Researcher: The target is a MarR family transcriptional regulator from Bacillales.

Target sequence: MQIKDFAKKYKIQADTIRFYEKEHLLKPKRRENGYREYDEECEKQLQLIIVFKQLGFSIKEIQQLLFLRNTSISTECNSSTVTLFQQKMMQLEEKVEFYQQALNVMRTIKTLIDEEKYEENKSVMEELIVKIFKRGGYKDGSFNHSY

Starting minibinder: SEELEREYFRVQVILILLMILRMARALDRGDEEERRYRGTREDDEELDRQIDELIAYYFRRYEELREELQ

A model of the two together, with the target as the first chain:
């Protein structure tokens, strides 16, 4: 199939598909007219990329995983793969923790809105702001990418 | 006054939501090289800059109102 139909089928922009080709994650064949043809092997490869991206793997890490997949099993290959998964699990755990805390903050705000005790509740909100500043690494209202 | 207390609460809510949004965007940013290739990196950086300016503005308002209510 052509790039337009391939992009539509998998709900991915054509620019992203061309990027994956540039990074050697996809190898479409060329037709006699010079157009790219995405066959079943390209579809399987794209499906794999989509799944790994949903788990938070970068393009570089996906390249590493695909290279390891084609290598004979060895202690070094297994150790590198375990380490990569451990790092991704830790990153996923960080995201879960963040969204759980964000949800708790929103529940607190909702409760305070329902109470309408603005003077009495101002210190609760001030405490939340301090905690969020610490987590985000904010200084003087500026976002800091410490993480 | 009650009006000032309500305004302070509103500013606090806005500031918190902006900070949460900004941190969520940082956590869910896609692959850096893919964004650079597609040209969406500059759009994301511009939106982040706008959010950071709003955070700075509402943080200043928050500090001013906190001092007025002491």
């Amino acid at each position: 199939m052509q790039i337009k139909d391939f992009a539509k089928k998998y709900k991915i922009q054509a620019d992203t598909i061309r990027f994956y080709e540039k990074e050697h994650l996809l190898k479409p064949k060329r037709r006699e007219n010079g157009y790219r043809e995405y066959d079943e092997e390209c579809e399987k490869q794209l499906q794999l990329i989509i799944v790994f991206k949903q788990l938070g793997f970068s393009i570089k890490e996906i390249q590493q995983l695909l290279f390891l997949r084609n290598t004979s099993i060895s202690t070094e290959c297994n150790s590198s793969t375990v380490t990569l998964f451990q790092q991704k699990m830790m990153q996923l755990e960080e995201k879960v923790e963040f969204y759980q805390q964000a949800l708790n903050v929103m529940r607190t705000i909702k409760t305070l809105i329902d109470e309408e005790k603005y003077e009495e509740n101002k210190s609760v909100m001030e405490e939340l702001i301090v905690k969020i500043f610490k987590r985000g690494g904010y200084k003087d209202g500026s976002f800091n990418h410490s993480y | 006054s009650e009006e000032l207390e309500r305004e302070y609460f509103r500013v606090q809510v806005i500031l918190i939501l902006l900070m949460i949004l900004r941190m969520a965007r940082a956590l869910d940013r896609g692959d850096e090289e893919e964004r650079r290739y597609r040209g969406t990196r500059e759009d994301d950086e511009e939106l982040d800059r706008q959010i950071d300016e709003l955070i700075a503005y509402y943080f200043r308002r928050y500090e001013e109102l906190r001092e007025e209510l002491q």

Modeller: All structures and binding outcomes here are computed, and none is measured.

Researcher: What does p.Glu5Asp do in the binder's first helix?

Modeller: It is predicted to be tolerated, without a gain, so the parent sequence stays. The shorter acid loses a salt bridge to target Lys122 and still sits against the like-charged target Glu119. That bridge seems to contribute little.

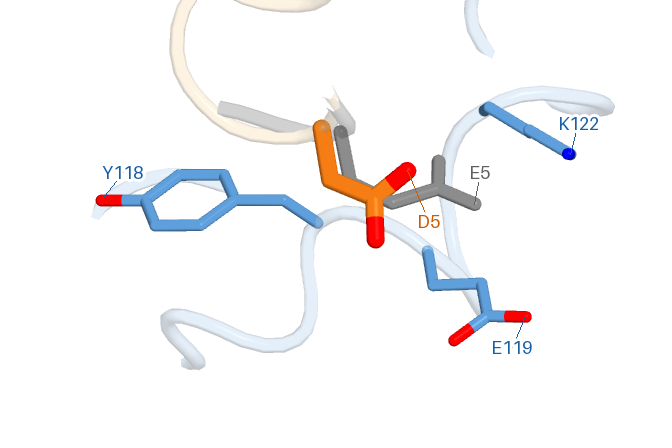
Binder p.Glu5Asp, with the old side chain gray, the new one orange, and target Tyr118, Glu119 and Lys122 blue. In every panel, a dashed line is a polar contact in that particular model; only those that persist from model to model count as bonds in the text.

Researcher: And p.Glu5Tyr?

Modeller: It is predicted to bind better and becomes the parent sequence. Tyrosine gives up the salt bridge but lies against target Tyr118, Glu119 and Lys122, hydrogen bonding to Glu119. Broader contact and relief of charge repulsion probably both help.

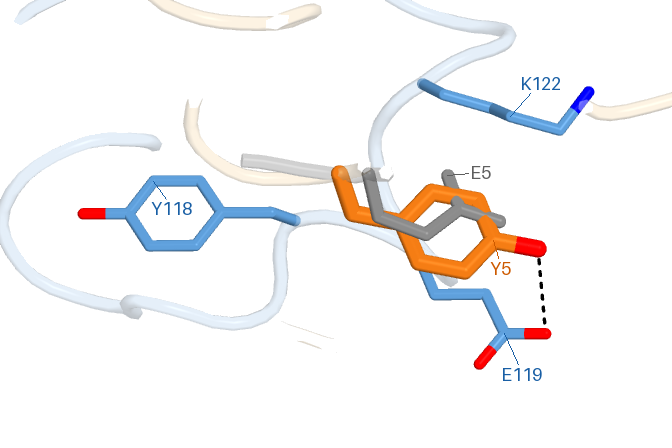
Binder p.Glu5Tyr beside target Tyr118, Glu119 and Lys122.

Researcher: What about p.Arg22Tyr + p.Leu27Ser, further along that helix?

Modeller: This mutant comes out behind in the prediction. Binder position 22 loses target Phe143, and serine only grazes target Lys95, where leucine met both Lys95 and Phe98. Either loss of packing could be responsible.

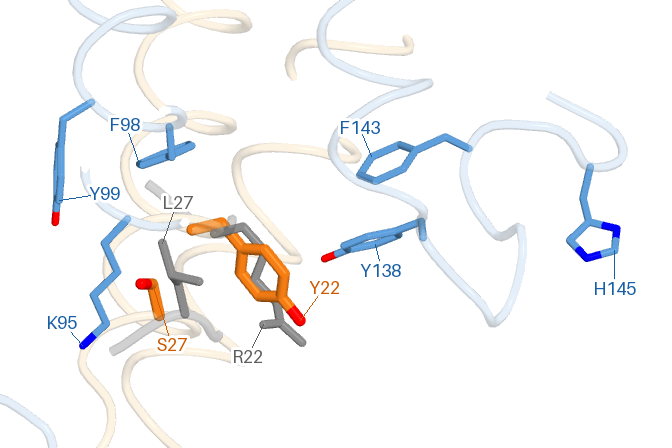
Binder p.Arg22Tyr + p.Leu27Ser with target Lys95, Phe98 and Phe143.

Researcher: How does p.Arg66Lys fare in the third helix?

Modeller: Predicted binding is about the same, so arginine stays. Both positive side chains merely brush target Glu126.

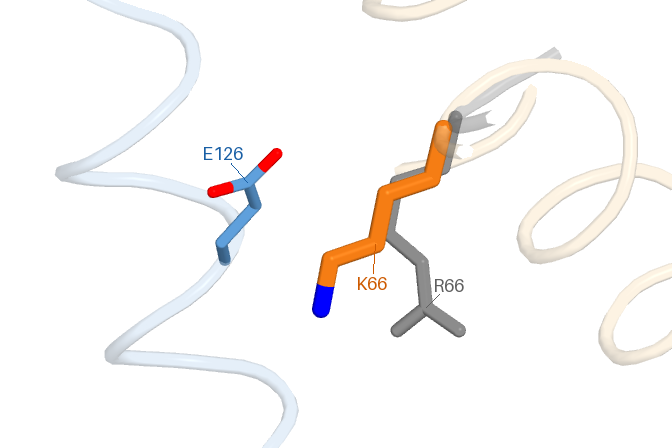
Binder p.Arg66Lys near target Glu126.

Researcher: And p.Arg38His, in the second helix?

Modeller: It comes out level in the prediction and is not kept. Histidine reproduces arginine's contacts with target Asp15 and Thr16, including the hydrogen bond to Thr16.

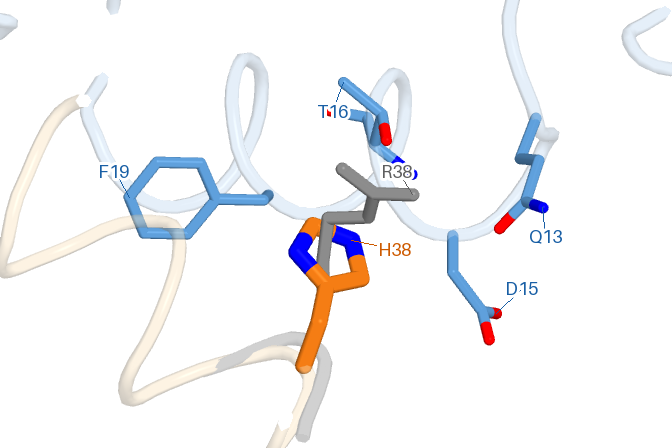
Binder p.Arg38His beside target Asp15 and Thr16.

Researcher: What happens with p.Tyr5Glu + p.Phe59Trp?

Modeller: The pair is predicted to be damaging. Glutamate loses target Tyr118, Lys122 and the hydrogen bond to Glu119. In the third helix, tryptophan keeps target Phe133 and adds Ile129. Reversing the earlier gain at position 5 is the likely cause, though tryptophan's own effect is unknown.

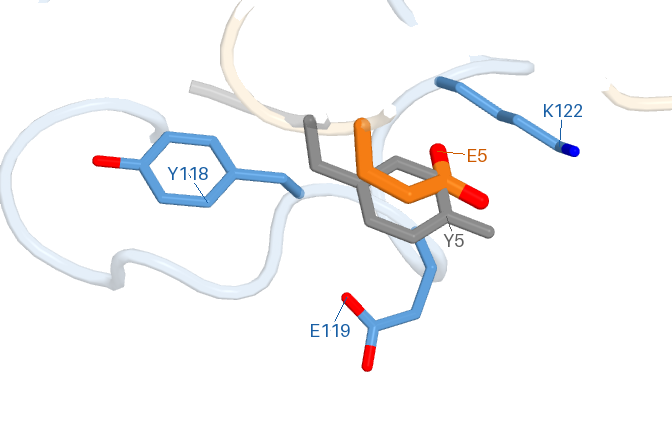
Binder p.Tyr5Glu with target Tyr118, Glu119 and Lys122.

Researcher: And p.Arg38Leu + p.Leu47Glu?

Modeller: This mutant comes out ahead in the prediction, and both mutations enter the parent sequence. Leu38 keeps contact with target Asp15 but loses the hydrogen bond to Thr16. Position 47, in the third helix, makes no lasting target contact either way. The contacts don't explain the gain, and neither mutation can be credited alone.

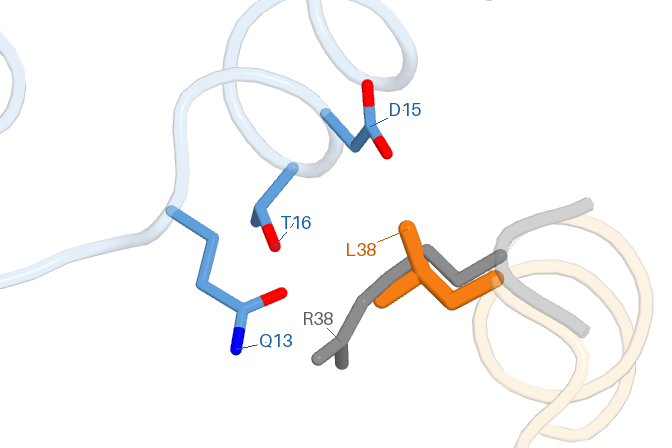
Binder p.Arg38Leu near target Gln13, Asp15 and Thr16.

Researcher: What does p.Arg22Val + p.Tyr37Glu give?

Modeller: It is predicted to bind worse. Valine loses target Phe143. In the second helix, Glu37 still touches target Phe19 but trades tyrosine's packing against Lys22 for a salt bridge. The new charge pair apparently cannot offset the losses.

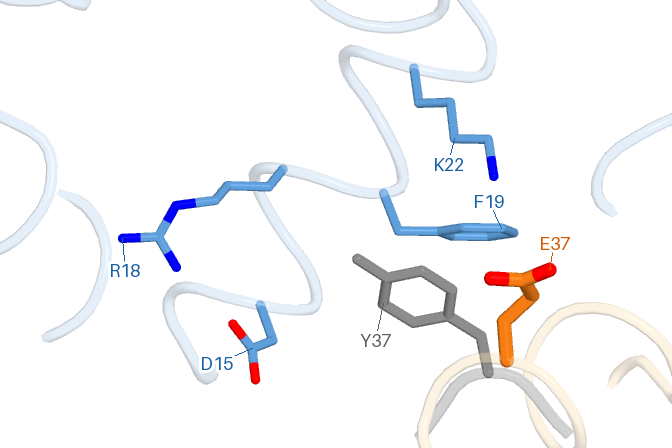
Binder p.Tyr37Glu beside target Phe19 and Lys22.

Researcher: How about p.Asp28Asn + p.Leu54Gln?

Modeller: The pair is predicted to be advantageous, and both are carried forward. Late in the first helix, asparagine retains the hydrogen bond to target Tyr99, while losing the packing against it and the salt bridge to Lys95. Position 54, in the third helix, has no persistent target contact before or after. These contacts leave the improvement unexplained.

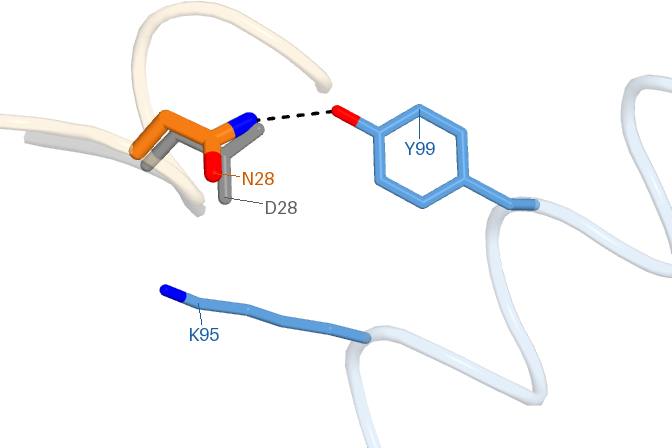
Binder p.Asp28Asn with target Lys95 and Tyr99.

Researcher: And p.Asp31Val, in the loop after the first helix?

Modeller: It comes out behind in the prediction. Aspartate hydrogen bonds to the backbone of target Ile59. Valine touches target Ser58 and Ile59, but its side chain cannot make that bond, which probably accounts for the drop.

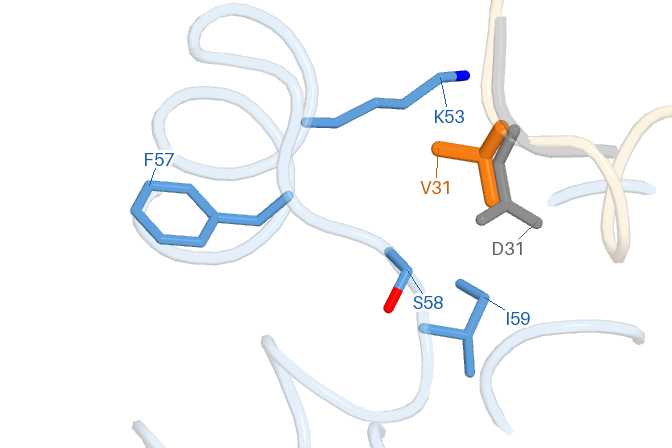
Binder p.Asp31Val beside target Ser58 and Ile59.

Researcher: What about p.Arg22Met + p.Asp31Glu?

Modeller: This mutant is predicted to bind worse. Glutamate preserves the bond to target Ile59 and adds contact with Ser58, while methionine loses target Phe143. That casts suspicion on replacing Arg22, although the longer acid may also fit less well.

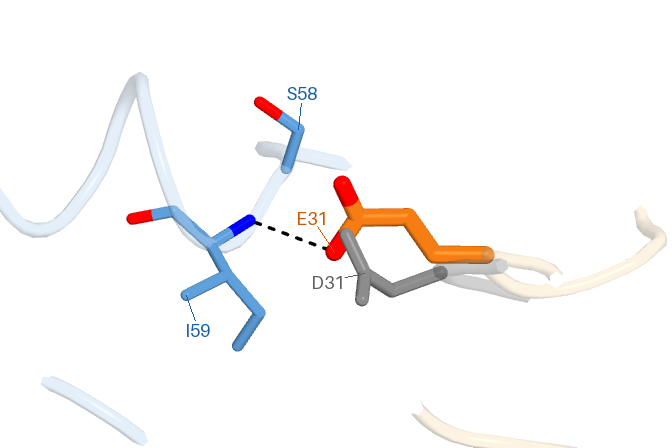
Binder p.Asp31Glu with target Ser58 and Ile59.

Researcher: And p.Ile20Val, in the first helix?

Modeller: It is predicted to be tolerated, but isoleucine stays. Isoleucine rests against target Ala102 and Val105, whereas the smaller valine only skims Phe98 and Ala102. A snug fit here seems dispensable.

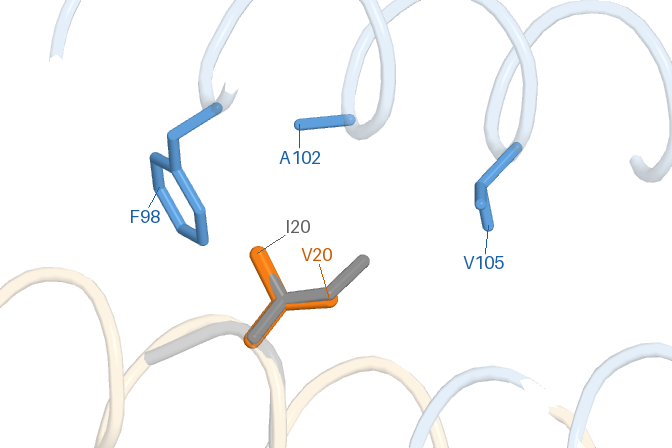
Binder p.Ile20Val near target Phe98, Ala102 and Val105.

Researcher: How does p.Tyr8Lys + p.Ile16Val do in the same helix?

Modeller: It comes out even in the prediction, leaving the parent sequence unchanged. Lysine replaces tyrosine's contacts with target Lys122 and Glu126, including a hydrogen bond, with a salt bridge to Glu126. Valine keeps target Ile132 but loses Met125 and Ile129. New hydrogen bonds from binder Glu2 to the target backbone may compensate.

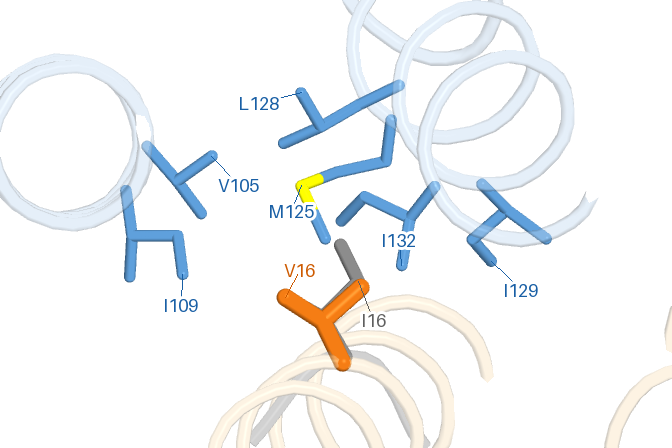
Binder p.Ile16Val among target Met125, Ile129 and Ile132.

Researcher: And p.Gln12Met + p.Glu34Tyr?

Modeller: Together they are predicted to be damaging. In the first helix, methionine adds target Lys122 and Glu126 to glutamine's contacts with Met125 and Ile129. In the second, tyrosine keeps target Phe19 and hydrogen bonds to Thr16 and Lys53, but the salt bridge to Lys53 disappears. That charge pair may matter more than the added contacts.

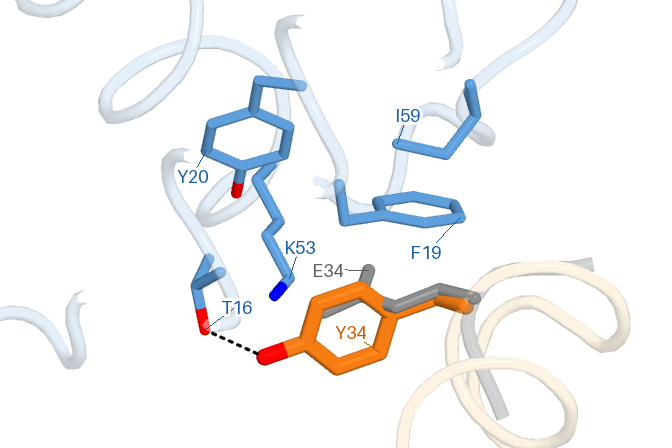
Binder p.Glu34Tyr with target Thr16, Phe19 and Lys53.

Researcher: What does p.Phe9Leu + p.Glu34Lys do?

Modeller: It is predicted to bind worse. Phe9, in the first helix, spans target Leu112, Ile113, Tyr118 and Met125, while leucine reaches only the latter two. Lys34 still touches target Phe19 but cannot pair with the positive Lys53. Both reduced hydrophobic contact and charge reversal could contribute.

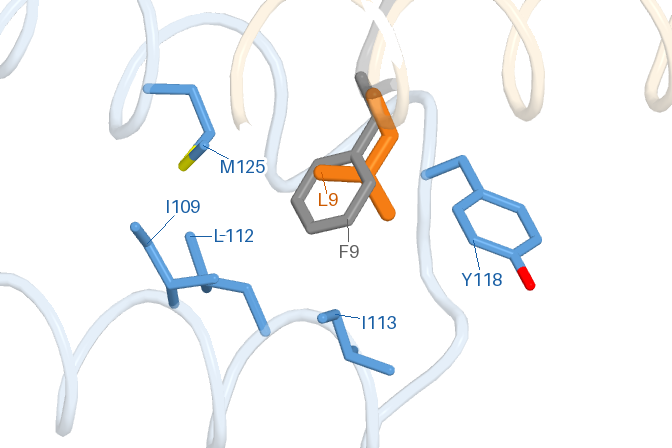
Binder p.Phe9Leu among target Leu112, Ile113, Tyr118 and Met125.

Researcher: And p.Gln12Tyr + p.Asp31Leu?

Modeller: This mutant comes out far behind in the prediction. Leucine touches target Lys53, Ser58 and Ile59 but forfeits the backbone hydrogen bond, as valine does. Tyr12 keeps glutamine's neighbours and bonds to the backbone of target Met125, yet binder Tyr5 and Arg6 both lose target Tyr118. Disturbing two parts of the interface may explain the large drop.

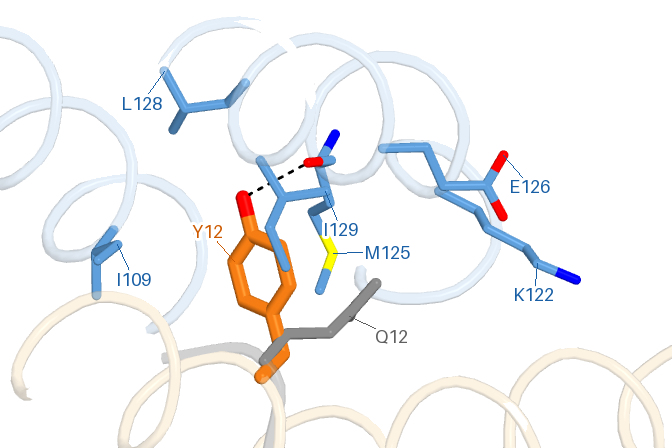
Binder p.Gln12Tyr beside target Met125 and Ile129.

Researcher: What about p.Ala24Trp + p.Ala56Leu?

Modeller: The pair is predicted to be neutral and is not kept. In the first helix, tryptophan retains target Phe98 and adds packing and a hydrogen bond with Tyr99. Binder Asn28 loses its own bond to that tyrosine, perhaps cancelling any benefit. Position 56, in the third helix, hardly reaches target Gly141 either way.

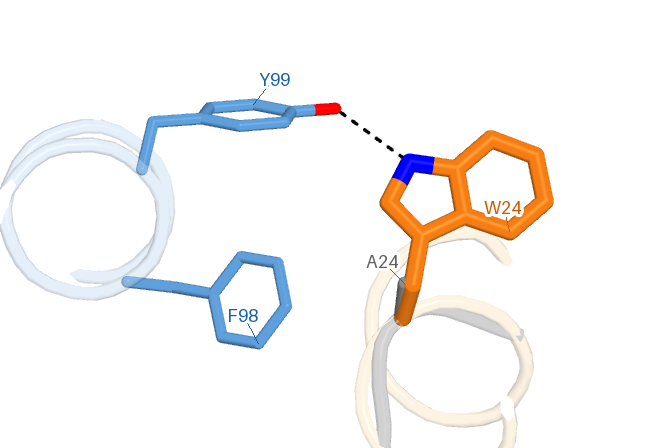
Binder p.Ala24Trp with target Phe98 and Tyr99.

Researcher: Which sequence ranks highest overall?

Modeller: The one carrying p.Glu5Tyr + p.Asp28Asn + p.Arg38Leu + p.Leu47Glu + p.Leu54Gln. It is predicted to bind far better than the start, with a confidently modelled interface.

Final sequence: SEELYREYFRVQVILILLMILRMARALNRGDEEERRYLGTREDDEEEDRQIDEQIAYYFRRYEELREELQ

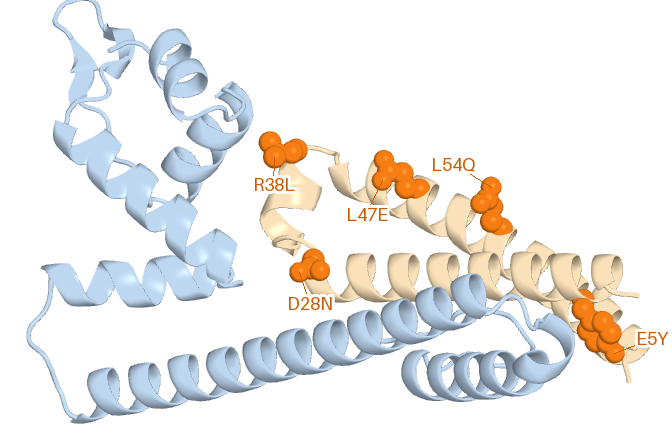
The final complex, with the target pale blue, the binder pale orange and side chains that differ from the start as orange spheres.

Researcher: So what does this target want from a binder?

Modeller: The predictions favor a first helix that lays nonpolar side chains, including Phe9, Ile16, Met19, Met23 and Leu27, along the target's hydrophobic surface. The clearest preferences come from single mutations: tyrosine over an acid at binder position 5, beside target Glu119, and aspartate over valine at 31, where it bonds to the backbone of target Ile59.

Paired mutations suggest, less firmly, keeping aromatic rings at binder positions 9 and 37, glutamine at 12, arginine at 22 against target Phe143, and an acid at 34 facing target Lys53. Binder Leu38 with Glu47, and Asn28 with Gln54, are favored as pairs, while positions 20 and 66 accept conservative swaps. The predictions argue against a hydrophobic residue at 31, and against sacrificing the polar contacts at 31 and 34 simply to touch more of the target.